User: The target is the peptidase S59 domain of rat nuclear pore complex protein Nup98-Nup96.

Target sequence: KVGYYTIPSMDDLAKITNEKGECIVSDFTIGRKGYGSIYFEGDVNLTNLNLDDIVHIRRKEVIVYVDDNQKPPVGEGLNRKAEVTLDGVWPTDKTSRCLIKSPDRLADINYEGRLEAVSRKQGAQFKEYRPETGSWVFKVSHF

Starting minibinder sequence: MVEYSDDEIIVYDPDGDYHRFVRKNGKWEEEFKSGDWPVYLYEDDDLIFLVVRRNGSFILYILN

All structures and binding effects here are computed, not measured.

What does F49W+R53S+L60E do to the binder?

Expert: Predicted binding is greatly reduced. In the starting binder, F49 lies against target Y111, R114, L115 and V118, R53 hydrogen-bonds to the backbone of target H142, and L60 touches target V89 and W136. The new design cannot be placed reliably. A charge in that nonpolar spot at position 60 is a plausible cost, but the replacements are not separated. The starting binder remains the template for further changes.

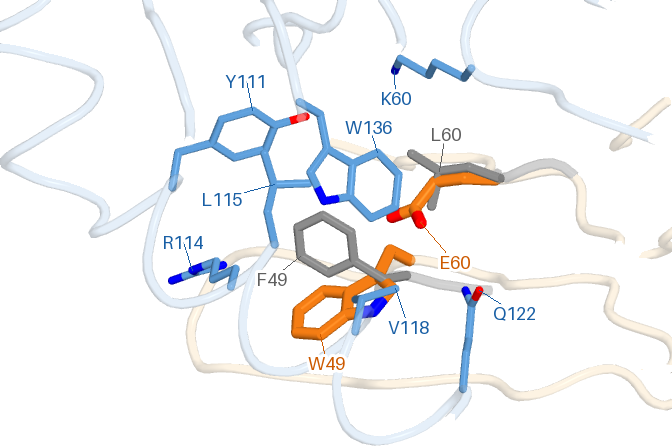
L60E and F49W near target K60, Y111, V118 and W136, with old side chains gray, new ones orange and target residues blue. Here and below, any dashes link polar atoms that lie close in one sampled model; the description keeps to bonds found in a majority of the models.

User: What about Y42M+R53L+N64H?

Expert: This design underperforms badly in silico and is dropped. In the template, Y42 rests on target A117 and V118, while R53 and N64 hydrogen-bond to the backbone of target H142 and T92, respectively. Losing those polar anchors may matter, though the new arrangement is too uncertain to tell.

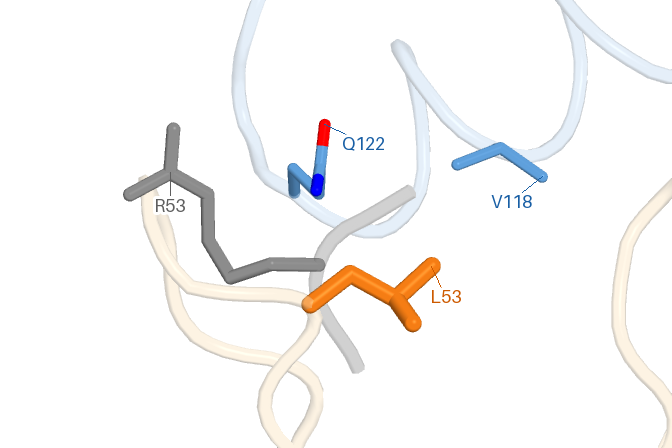
R53L near target V118 and Q122, with the old binder laid onto the new pose.

User: How does L47Q+F58Y fare?

Expert: The predicted effect is negative, so the template stays. Binder L47 contacts target P91, Y111 and R114, and binder F58 sits among target L86, Q122, W136 and F138. Both replacements add polar groups to largely nonpolar surroundings, which may be unfavorable, but there is no dependable model of their contacts.

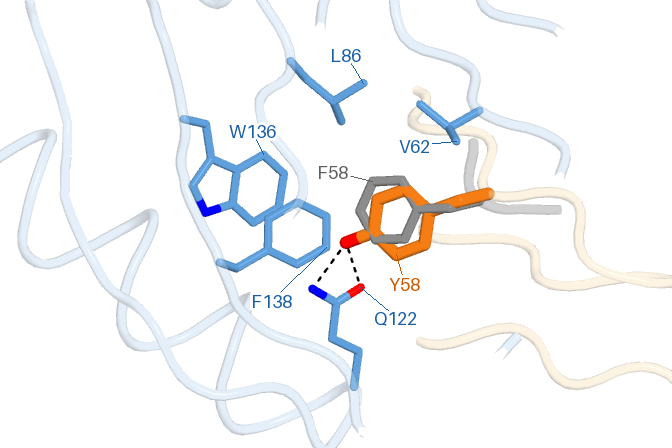
F58Y among target V62, L86, Q122, W136 and F138.

User: And N55S+F58I?

Expert: The modelled interface improves. Binder N55 only grazes the target, whereas S55 hydrogen-bonds to target D68. Binder I58 keeps the backbone pairing with target V62, and its side chain meets target V62, F138 and F143, giving up L86, Q122 and W136. The new hydrogen bond, the smaller hydrophobic side chain or both could be responsible. This design becomes the template.

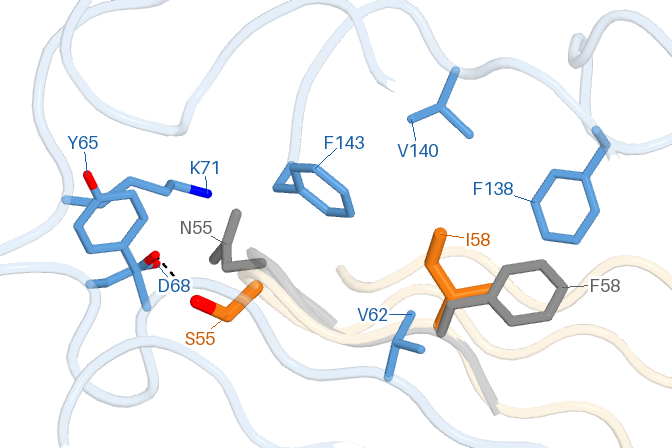
F58I and N55S with target V62, D68, F138 and F143.

User: What happens with K27R+L47F+S57R?

Expert: Predicted binding is essentially unchanged. Binder position 27 has no lasting target contact with either residue. Binder F47 adds target P91 and I109 to leucine's contacts with Y111 and R114. Binder R57 stays on target I63 and hydrogen-bonds to the backbone of V66, but approaches the like charge of target R58. Binder D44 also loses its backbone hydrogen bond to target R114, so gains and losses may cancel. The template is retained.

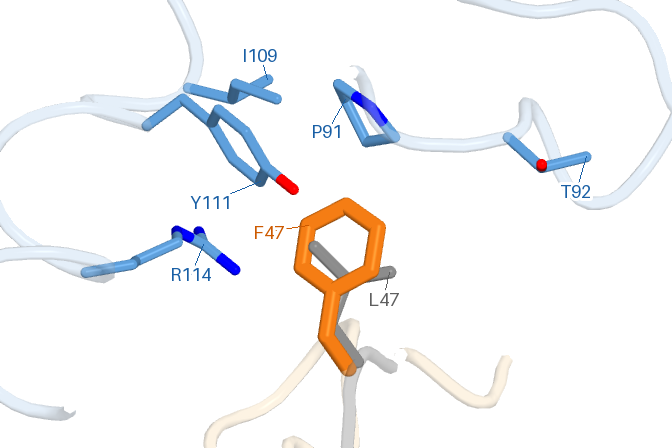
L47F beside target P91, I109, Y111 and R114.

User: What does D44K+D46Q do?

Expert: The predicted effect is neutral, and neither replacement is kept. Binder K44 gives up the salt bridge to target R114 but preserves the packing and backbone hydrogen bond. Binder position 46 goes from brushing target K94 and R114 to having no stable contact. That salt bridge appears dispensable here, although new contacts elsewhere, including binder S55 with target K71, may compensate.

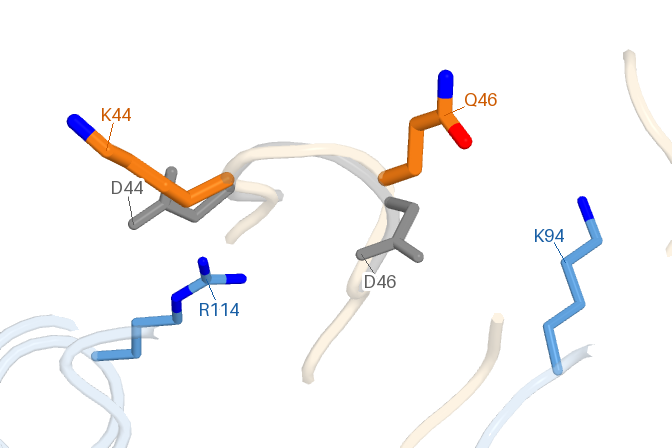
D44K and D46Q near target K94 and R114.

User: How about Y40F+Y42E?

Expert: The modelled interface deteriorates. Binder F40 touches target K121 and Q122 just as tyrosine does. Binder E42 stays on target A117 and V118 and forms a salt bridge with K121, but loses R114. A carboxylate may suit this nonpolar helix surface poorly despite the charge pairing, though its effect is not isolated. The template stands.

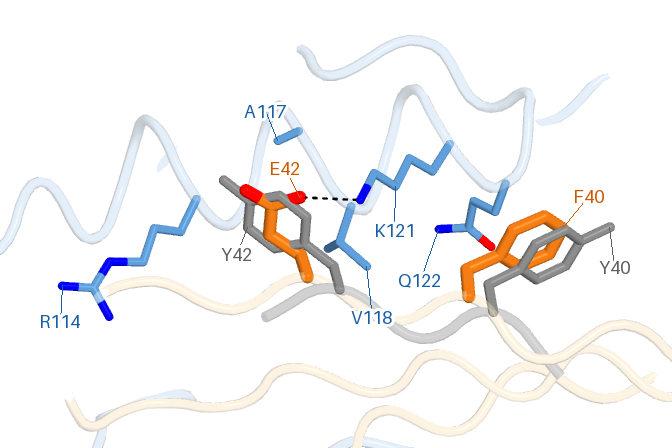
Y42E and Y40F against target A117, V118, K121 and Q122.

User: What is predicted for S55Y+G56M?

Expert: The pair is expected to hurt severely and is discarded. In the template, S55 hydrogen-bonds to target D68 and G56 pairs its backbone with target V64. No trustworthy placement emerges for the new design. Glycine allows backbone shapes that other residues resist, so bulky side chains may distort or crowd this loop.

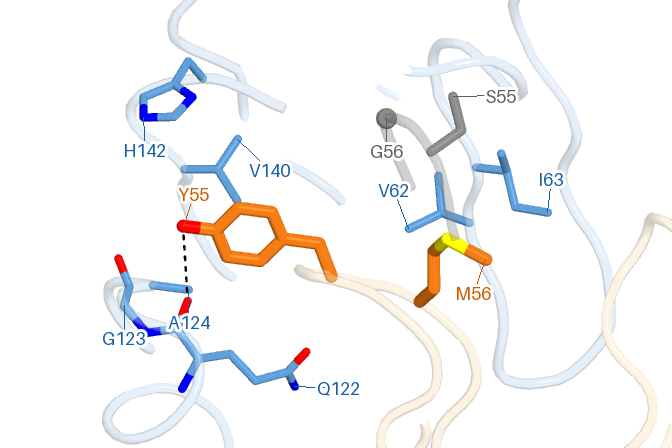
S55Y and G56M near target V62, I63, Q122 and H142, with the old binder laid onto the new pose.

User: And L41Y+D45Q?

Expert: This design performs about like the template in silico and is not adopted. Binder Y41 loses leucine's faint contact with target K121, while Q45 turns a marginal contact with target R114 into a hydrogen bond. Losses elsewhere, such as binder F49 leaving target L115, may offset that gain.

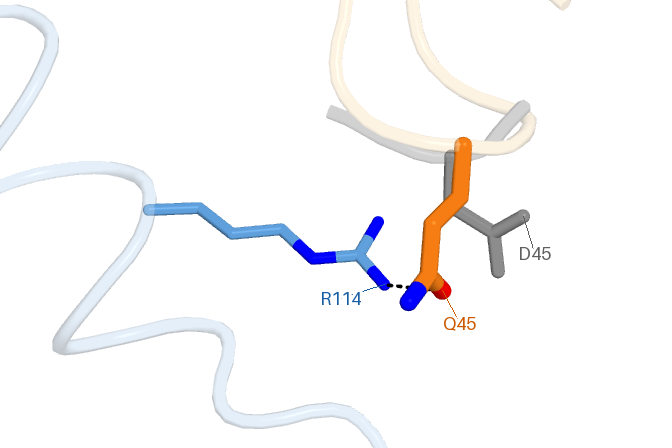
D45Q beside target R114.

User: What comes of D44V+S57V?

Expert: Predicted binding is sharply reduced, so the template stays. Binder V44 loses the salt bridge to target R114 while keeping its other contacts there, and V57 touches target I63 as serine does. Binder Y42 shifts toward target K121 and Q122, and binder R53 loses its bond to target H142. These contacts do not explain so large a drop, since the D44K design tolerates losing the same salt bridge.

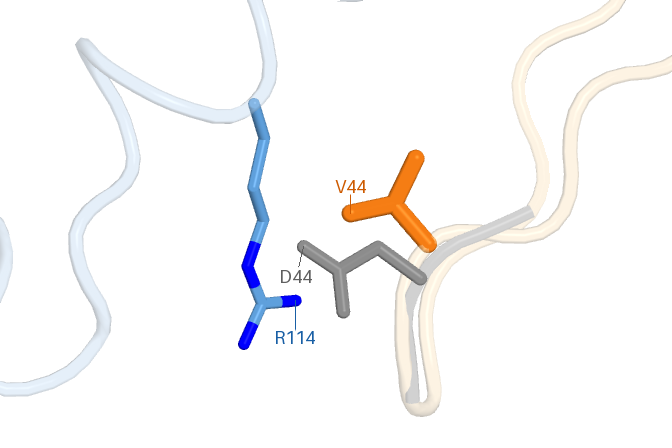
D44V beside target R114.

User: How does Y40H+L47Y+G56Y compare?

Expert: It underperforms by a wide margin in silico and is set aside. The template has Y40 on target K121 and Q122, L47 on target Y111 and R114, and G56 paired with target V64. The new contacts cannot be read with confidence. As with G56M, replacing the loop glycine is a possible cause, but other replacements accompany it both times.

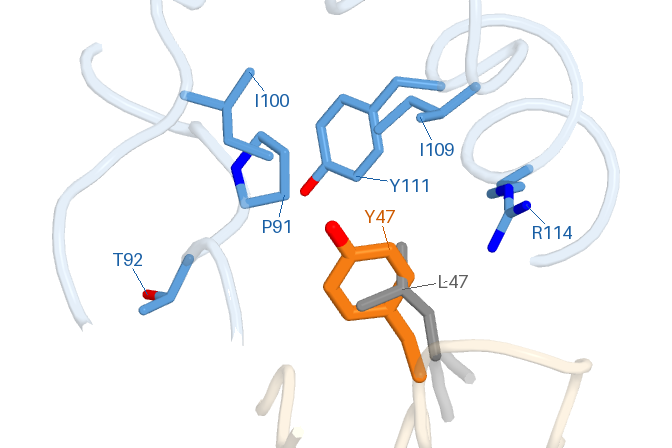
L47Y near target P91, I109, Y111 and R114.

User: What about R53H+S55E?

Expert: The modelled interface is neither better nor worse, and the template is kept. Binder H53 trades arginine's bond to the backbone of target H142 for packing and a hydrogen bond with target Q122. Binder E55 touches target D68, putting like charges together where serine makes a hydrogen bond. Either the histidine compensates or that bond matters little.

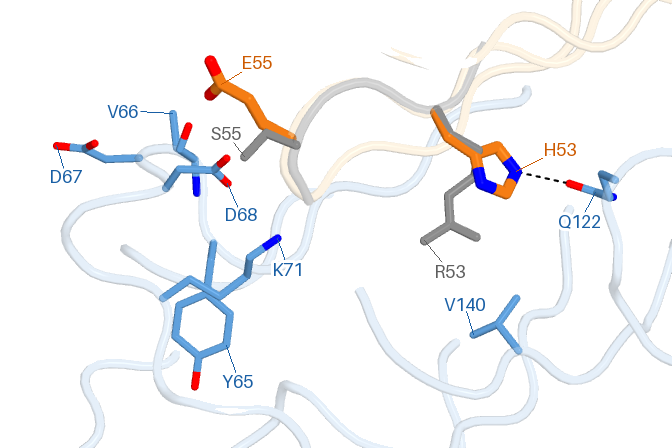
S55E and R53H with target D68, K71 and Q122.

User: And L41K+S55G?

Expert: Predicted binding stays about the same. Binder K41 loses the glancing contact with target K121, and G55 gives up the bond to target D68, only skimming H142 and F143. This again suggests that serine is not essential at binder position 55. Neither replacement carries forward.

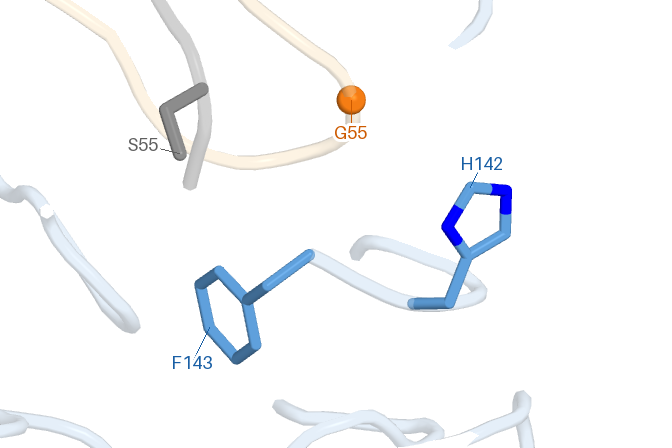
S55G near target H142 and F143, with the old binder laid onto the new pose.

User: What does S34T+S57R do?

Expert: This design outperforms the template in silico and takes its place. Binder position 34 makes no persistent target contact before or after. Binder R57 keeps serine's contact with target I63 and adds a hydrogen bond to the backbone of V66, which suits a long hydrogen-bond donor. That is a plausible explanation, but S57R is not isolated, and it brings no net gain alongside K27R+L47F.

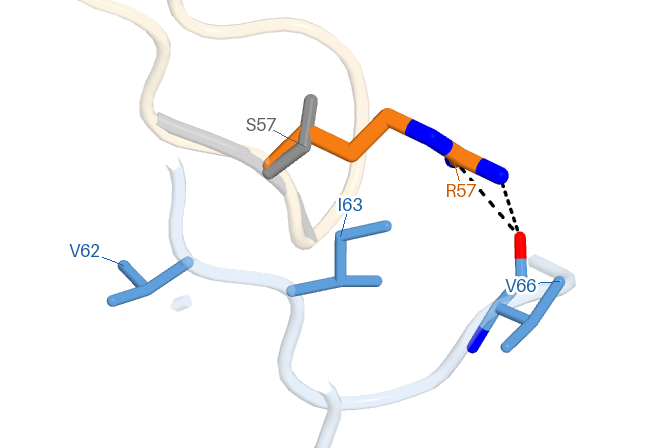
S57R with target V62, I63 and V66.

User: How does D45Y+V51T fare?

Expert: The predicted effect is negative, and both are dropped. Binder Y45, like aspartate, hardly reaches target R114, and T51 touches target Q122 as valine does. Elsewhere, binder L47, R57 and L60 lose contact with target P91, V66 and V89, respectively. Those shifts, or the cost of burying threonine's hydroxyl, may outweigh new contacts from binder N64 to target K94 and R97.

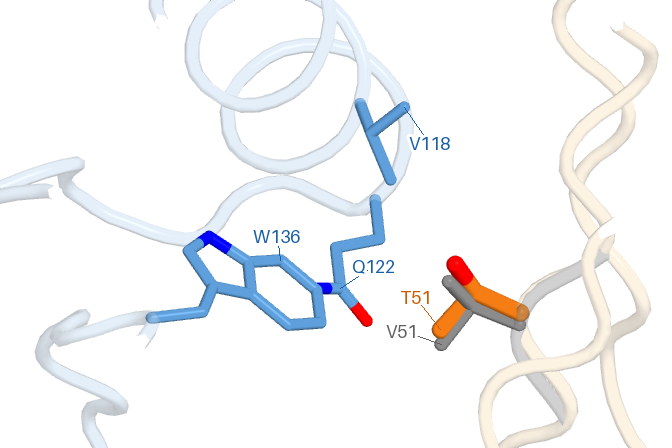
V51T near target V118, Q122 and W136.

User: What happens with Y42L+L47F?

Expert: Predicted binding is effectively unchanged, so the template stays. Binder L42 keeps target A117 and V118 but loses R114. The larger F47 reaches target I109 in addition to P91, Y111 and R114. This extra packing may be balanced by losses, including the backbone hydrogen bond from binder D44 to target R114.

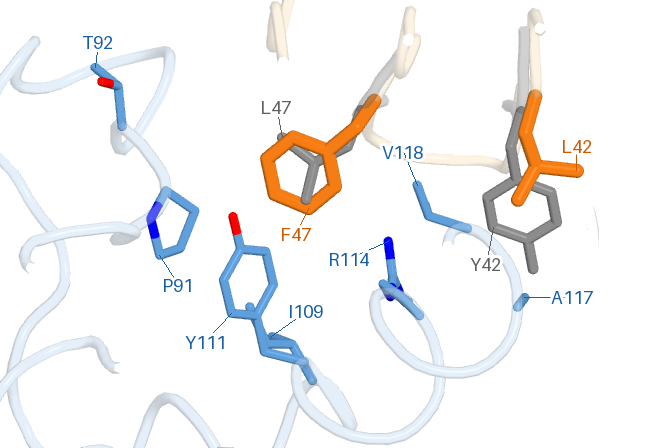
L47F and Y42L against target P91, I109, Y111, R114, A117 and V118.

User: And Y42L+D46E+L47F?

Expert: Predicted binding is improved, and all three enter the template. Binder L42 and F47 make the same contacts as in the previous design, so the difference lies in D46E. Where aspartate scarcely reaches target R114, the longer glutamate rests against it, and binder D45 gains a salt bridge to it. The acidic loop probably fits this arginine better, though whether D46E helps without the other two is unknown.

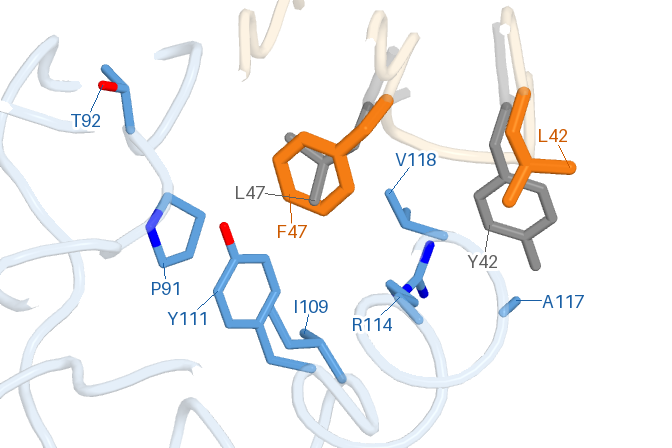
L47F and Y42L in the design containing D46E, with target P91, I109, Y111, R114, A117 and V118.

User: What about P14D+Y40F?

Expert: The pair is expected neither to help nor to hurt, and is not kept. Binder position 14 has no consistent target contact either way. Binder F40 preserves the packing on target K121 and Q122, suggesting that the tyrosine hydroxyl contributes little. It also makes Y42E the likelier liability in Y40F+Y42E.

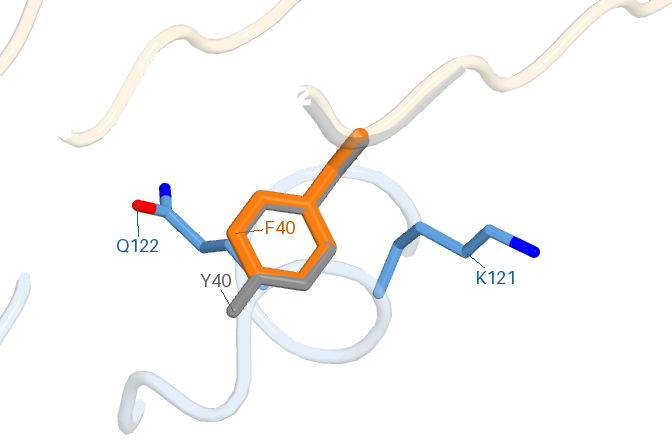
Y40F against target K121 and Q122.

User: Which design is best overall?

Expert: The one carrying S34T+Y42L+D46E+L47F+N55S+S57R+F58I. It far outperforms the starting binder in silico, and its interface is predicted with confidence.

Final sequence: MVEYSDDEIIVYDPDGDYHRFVRKNGKWEEEFKTGDWPVYLLEDDEFIFLVVRRSGRIILYILN

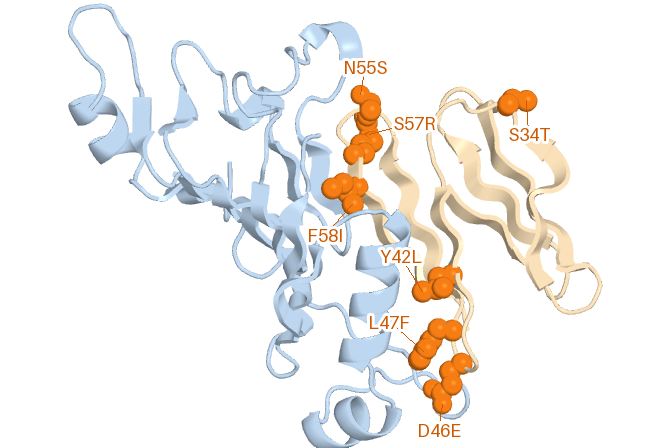
The whole final complex, with the target pale blue, the binder pale orange and side chains that differ from the start as orange spheres.

User: What does this target want from a binder?

Expert: The predictions favor backbone pairing from binder G56, I58 and L60 to target V64, V62 and K60, respectively. Hydrophobic side chains accompany it, with binder I58 on target V62, F138 and F143, and binder L60 on target W136. Arginine at binder position 57 can add a bond to the backbone of target V66, while position 55 tolerates serine, glycine or glutamate.

Along the target helix from R114 to Q122, the favored binder surface is largely nonpolar: an aromatic ring at 40, leucine or tyrosine at 42, phenylalanine or leucine at 47, phenylalanine at 49 and valine at 51. Beside it, an acidic binder loop at 44 to 46 engages target R114, with glutamate preferred at 46 in the presence of L42 and F47.

The predictions argue against bulky residues at binder position 56, against valines at 44 and 57 together, and against added charge or polarity at 42, 47, 51, 58 and 60. Each of these cautions is inferred from designs with several replacements.